Student: How does a binder cover a greasy patch while also satisfying the backbone groups and charges around it? That is the problem posed by this site on the probable transcriptional regulator ycf27.

The target sequence is: MESKRKILIIEDEHDISRILRDYLTKKQYEAAVAGNGQDGLQMMDILQPDYIILDIMLPDMDGIDVCREIRRRNNIPILILSARGSDTDKVLGLGFGADDYMTKPFSLSELNARINAHFRRYDSLSTEQIDKKAYKVTLNGNEVSLSAKEFELLFYLASHKNQVFSKSQLLDAIWGYAEYGDENTVTVYIRRLREKIEADPSRPSVLKTVWGVGYKFNHE

The starting minibinder, 67 residues long, is: MRVTAYVNLNGEVKTLIFNGDGMTPEELLAWMLREQDRILAAQPDMSEENKALQRRFLRAFIRRLRR

Here is the predicted structure of the unmutated complex.
């Protein structure tokens, strides 16, 4: 019998956070709520959650700064909630180590699908051994630190060298929710990987775009 | 005054455009809430929990507009 997975919700809108907590509790998670960024960081250290849902519109702190601070302390998976039309916040959130994001208004089914897909890929035996650690990769003699999703995406592509995958295929393989997901998530993660592993990210030689089709790991 | 709002129907986002010309702000906001309720009532496959969430998203949006 497994202990319940712990989810920390950092959201200041009480009616929304209550619905989310009640829903996740019904789904057999241990859900906790922090109403602001400082309480969220404090509760994270005490609770040691397995997953964080972070609204970037917080009353006390820039939610992107909260995301950056979490990533500085650990590698707990972060799902960002943002307002529709906030492309800059979306890009910045993913650039600071967030693993996923959803635009408000989102559905409970979308939320559940993302969380389930996350925990399904990391079975109960791997949770204590994988989370909270930066993944390190050595490429061309240089050590590079990757977030969990960056590592998964890179490893998946590298395990199928020269095979071309569409954005939808990669979204499903890495995030497990192609029918609910935003394909731009894949585009941002490819850009982040290129910035970390390519000698010239504007002229990639490792992670290649196949225009009109998708992406591949180039082996030559 | 034109207001654009959104409702998520089990993963499908519907855009709602409200032209409140000739209305008070209170009348416009009440209209927006009624229109969302009509749309949500027409969704038999959507859970009451998710309908409640969509209502709270719109009320939060409205609260921000009134500042």
């Amino acid at each position: 019998m497994e202990s319940k997975r712990k989810i920390l919700i950092i959201e200041d809108e009480h009616d929304i956070s209550r619905i989310l907590r009640d829903y996740l509790t019904k789904k057999q998670y241990e859900a906790a709520v922090a109403g602001n960024g400082q309480d969220g960081l404090q509760m994270m250290d005490i609770l040691q959650p397995d997953y964080i849902i972070l609204d970037i519109m917080l009353p006390d702190m820039d939610g992107i700064d909260v995301c950056r601070e979490i990533r500085r302390r650990n590698n707990i998976p972060i799902l960002i909630l943002s307002a529709r039309g906030s492309d800059t916040d979306k890009v910045l959130g993913l650039g600071f180590g967030a693993d996923d994001y959803m635009t408000k208004p989102f559905s409970l089914s979308e939320l559940n699908a993302r969380i389930n897909a996350h925990f399904r890929r990391y079975d109960s035996l791997s949770t204590e051994q994988i989370d909270k650690k930066a993944y390190k990769v050595t490429l061309n003699g240089n050590e590079v630190s990757l977030s969990a999703k960056e590592f998964e995406l890179l490893f998946y592509l590298a395990s199928h060298k020269n095979q071309v995958f569409s954005k939808s295929q990669l979204l499903d393989a890495i995030w497990g929710y192609a029918e609910y997901g935003d394909e731009n998530t894949v585009t941002v993660y490819i850009r982040r990987l290129r910035e970390k592993i390519e000698a010239d990210p504007s002229r990639p030689s490792v992670l290649k775009t196949v225009w009109g089709v998708g992406y591949k790991f180039n082996h030559e | 005054m034109r207001v654009t709002a959104y409702v998520n129907l089990n993963g499908e986002v519907k855009t709602l455009i409200f032209n409140g010309d000739g209305m008070t702000p209170e009348e416009l906001l009440a209209w927006m809430l009624r229109e969302q309720d009509r749309i949500l009532a027409a969704q038999p496959d959507m859970s009451e929990e998710n309908k409640a969430l969509q209502r709270r998203f719109l009320r939060a949006f409205i609260r921000r507009l009134r500042r």

Tutor: The target offers nonpolar I16, I19, L20, P105, F106 and L108, bordered by charged residues such as E13, D15 and K26. The binder meets them with its second helix and two strands. Every structure and outcome here comes from computational prediction, with no assay behind it.

Student: Suppose someone swaps L53→N into the binder. Is that an upgrade for binding?

Tutor: No, a large predicted downgrade. L53, on the second helix, nestles against target I19, L20, F106 and L108, and the mutant has no reliable bound pose. A polar amide probably sheds water there without finding partners.

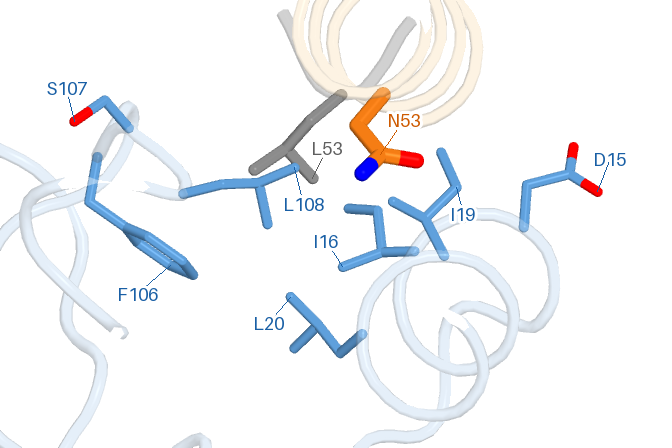
L53→N overlaid on the earlier pose near target I19, L20, F106 and L108, with the old side chain gray, the new one orange and target residues blue. Dashes in these pictures mark polar contacts in a single prediction; the text goes by what most predictions agree on, which may be fewer bonds.

Student: Would N8→L/N50→S be a stronger or a weaker candidate?

Tutor: Much weaker, by prediction. N8, on the first strand, hydrogen-bonds to target E110 and the P105 backbone, while N50, on the second helix, bonds to the target's L108 backbone. No convincing complex remains. Losing those bonds is a plausible cause, though neither replacement can be blamed alone.

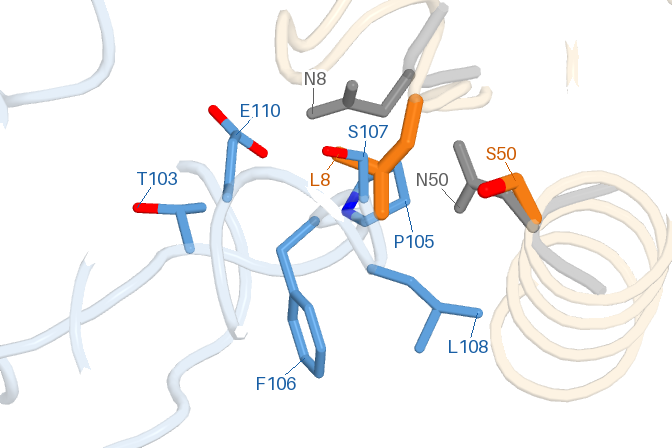
N8→L/N50→S overlaid on the earlier pose near target P105, F106, S107, L108 and E110.

Student: Is F57→H likely to strengthen binding?

Tutor: No, it is predicted to weaken it greatly. F57, on the second helix, lies against target I16, K104, P105 and F106. With histidine, the binder's placement becomes uncertain, suggesting that a smaller, polar ring suits this pocket poorly.

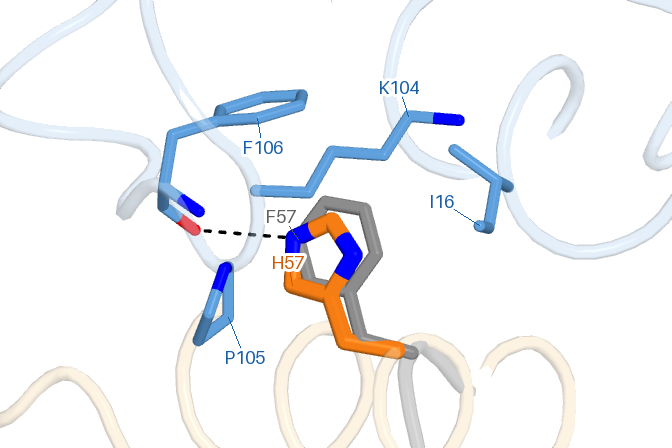
F57→H beside target I16, K104, P105 and F106.

Student: Would trading the running best for N50→D improve our hit?

Tutor: No, a severe computed setback. Asparagine bonds to the target's L108 backbone, whereas aspartate yields no dependable pose. The shapes are similar, so the added charge or the lost hydrogen-bond donor is probably responsible.

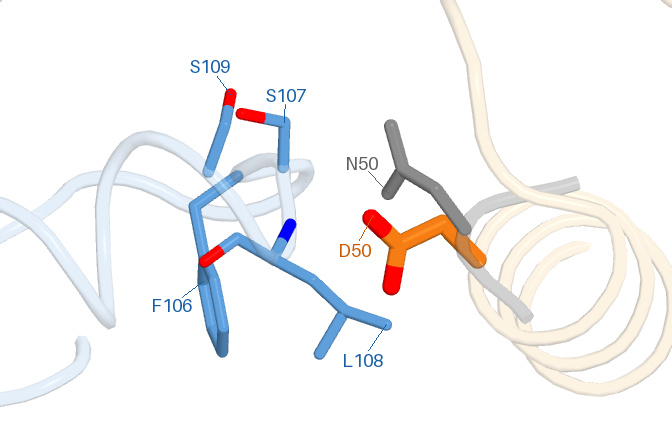
N50→D overlaid on the earlier pose near target F106, S107, L108 and S109.

Student: Would R63→Y be an upgrade?

Tutor: No, a predicted downgrade. R63, late in the second helix, forms a salt bridge with target E13. Tyrosine makes no lasting contact, presumably because it lacks the positive charge.

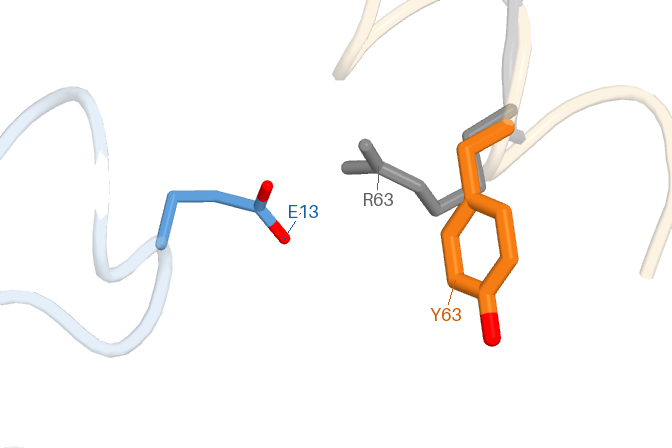
R63→Y beside target E13.

Student: Is Y6→L/E49→S a stronger or a weaker candidate?

Tutor: Far weaker, the modelling suggests. Y6, on the first strand, rests on target R84 and P105, and E49, on the second helix, pairs with target K26. The mutant cannot be placed with confidence, which could reflect poorer packing, the missing salt bridge, or both.

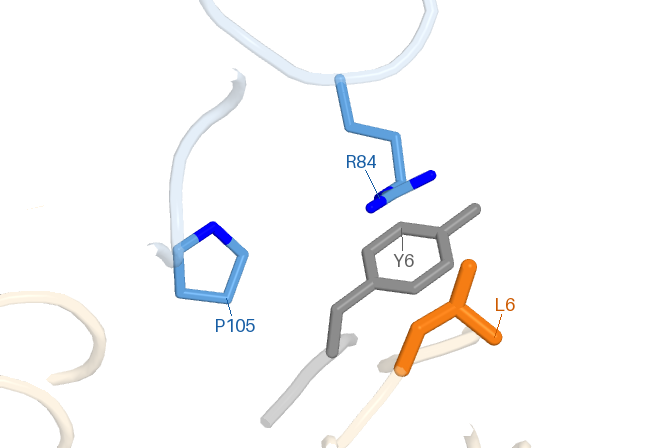
Y6→L overlaid on the earlier pose near target R84 and P105.

Student: Should we expect F57→M to strengthen binding?

Tutor: No, it is predicted to be about neutral. Methionine reaches the same target residues, I16, K104, P105 and F106. Given the histidine result, nonpolar bulk seems to matter more than a ring. The starting design remains the running best.

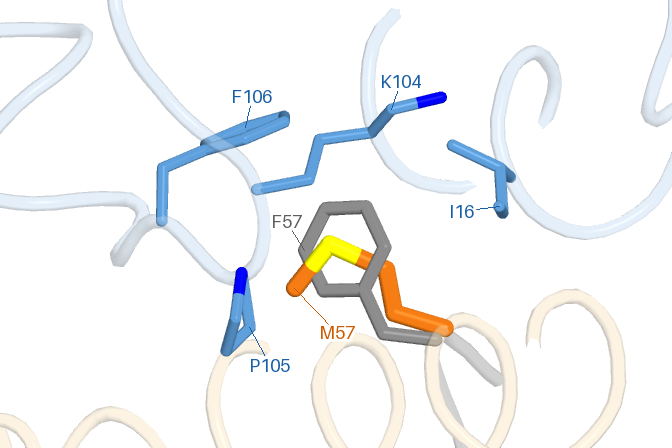
F57→M beside target I16, K104, P105 and F106.

Student: Would switching to N50→E improve our hit?

Tutor: No, a major setback in the prediction. Where asparagine bonds to the target's L108 backbone, glutamate leaves no trustworthy pose. Like aspartate, it is negative and lacks a donor, so extra reach apparently solves nothing.

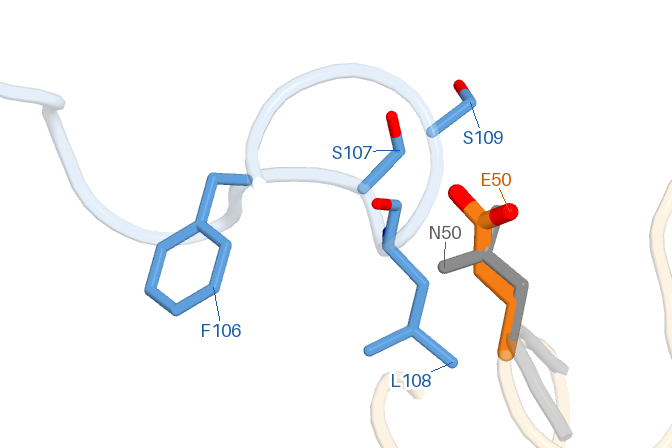
N50→E overlaid on the earlier pose near target F106, S107, L108 and S109.

Student: Suppose someone puts in Y6→M/R56→G. Is that an upgrade?

Tutor: Yes, a predicted upgrade, and it becomes the running best. M6 keeps tyrosine's contacts with target R84 and P105, although binder V13 loses its contact with R84. On the second helix, R56 gives up its packing and salt bridge with target D15, and glycine only grazes D15 and I16. These contacts do not explain the gain, and neither replacement can be credited separately.

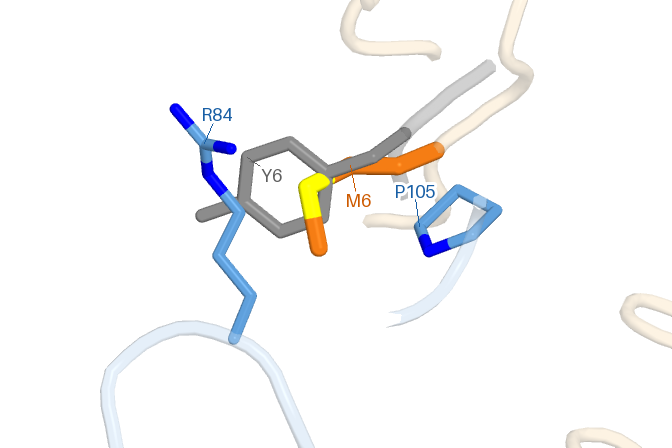
Y6→M beside target R84 and P105.

Student: Does adding G56→A make a stronger or a weaker candidate?

Tutor: Stronger, by prediction, so it is carried forward. Alanine's methyl group settles against target D15 and I16, which glycine hardly reaches. Alanine also favors a helix more than glycine does, and either effect could contribute.

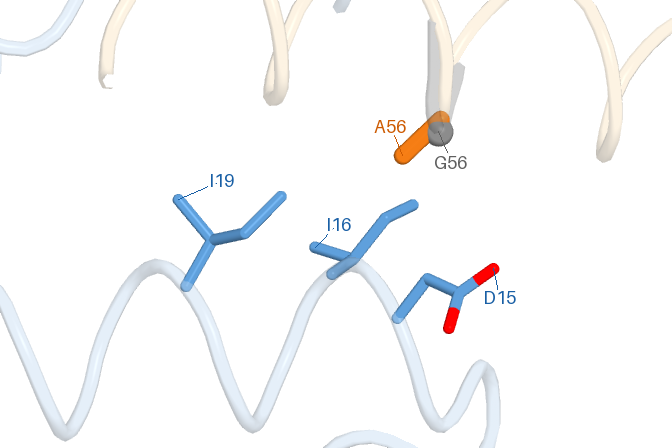
G56→A beside target D15, I16 and I19.

Student: Is R67→Q likely to strengthen binding?

Tutor: No, the computed effect is about neutral. Neither side chain makes steady contact with the target from the binder's last position, and the running best keeps R67.

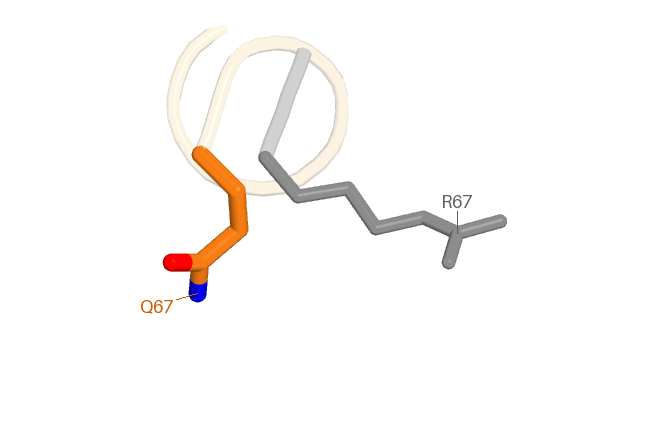
R67→Q, with no target residue close enough to draw.

Student: Would swapping the running best for its L29→D mutant improve our hit?

Tutor: Yes, a predicted improvement, and it is the new running best. Position 29 is on the binder's first helix, where neither leucine nor aspartate engages the target steadily, so contacts offer no explanation. An effect on the binder's fold or overall charge is possible.

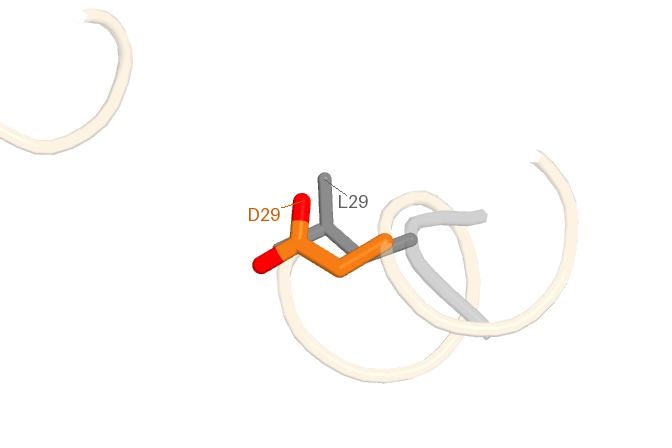
L29→D, with no target residue close enough to draw.

Student: Would N8→A be an upgrade on that?

Tutor: No, a modelled downgrade. Alanine still touches target P105 and F106, but loses S107 and the hydrogen bonds to E110 and the P105 backbone. This isolates binder position 8 and suggests that its amide matters.

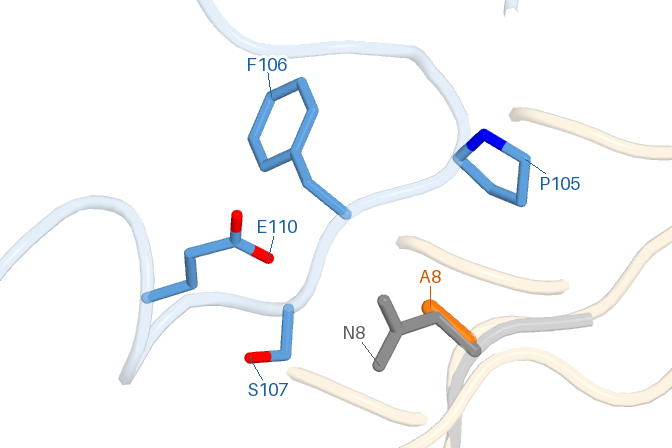
N8→A beside target P105, F106, S107 and E110.

Student: Would Q54→W be a stronger or a weaker candidate?

Tutor: Much weaker, the prediction says. Q54, on the second helix, hydrogen-bonds to the target's F106 backbone, and with tryptophan no credible pose emerges. The bulky ring probably cannot reproduce that bond and may crowd the target loop.

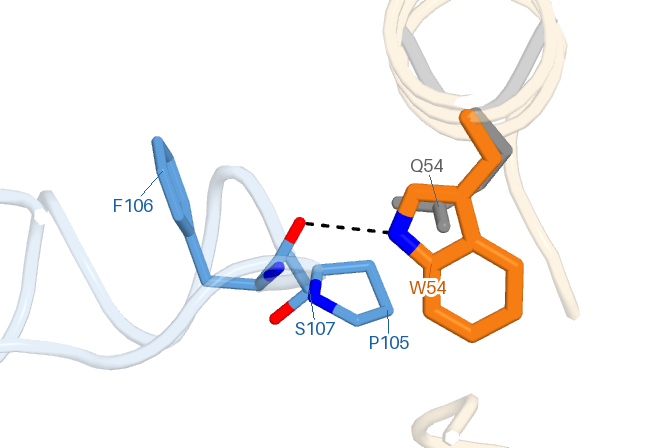
Q54→W beside target P105, F106 and S107.

Student: With D29 now in the binder, is R67→Q likely to strengthen binding?

Tutor: No, it is again predicted to be about neutral. Neither residue holds a contact with the target, and the running best stands.

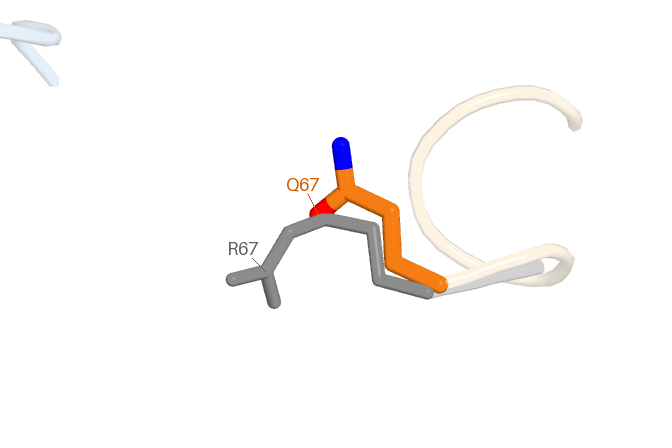
R67→Q, with no target residue near enough to show.

Student: Which design is best overall?

Tutor: The one carrying Y6→M/L29→D/R56→A relative to the start. It ranks far above the starting design, with a confidently predicted interface.

Its sequence is: MRVTAMVNLNGEVKTLIFNGDGMTPEELDAWMLREQDRILAAQPDMSEENKALQRAFLRAFIRRLRR

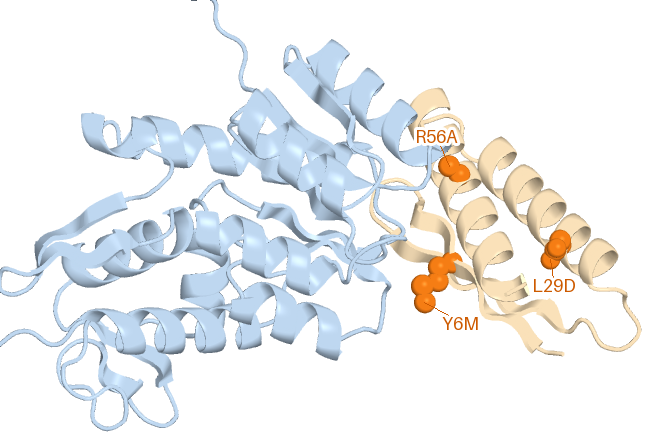
The whole final complex, with the target pale blue, the binder pale orange and the side chains of Y6→M/L29→D/R56→A as orange spheres.

Student: So what does this target want from a binder?

Tutor: The predictions favor a nonpolar core flanked by neutral amides. In the core, binder position 53 takes leucine against target I19, L20, F106 and L108, and position 57 takes phenylalanine or methionine. Binder N8, Q54 and N50 hydrogen-bond to the target backbone at P105, F106 and L108, respectively.

At the rim, they favor binder R63 opposite target E13, and alanine over glycine at binder position 56. Binder M6 covers target R84 and P105, and binder E49 pairs with target K26, though neither position is tested alone. Away from the interface, binder D29 is favored for unclear reasons.

They disfavor polar replacements in the core, acids at 50, tryptophan at 54, trimming away the amide at 8, and trading the charge at 63 for tyrosine.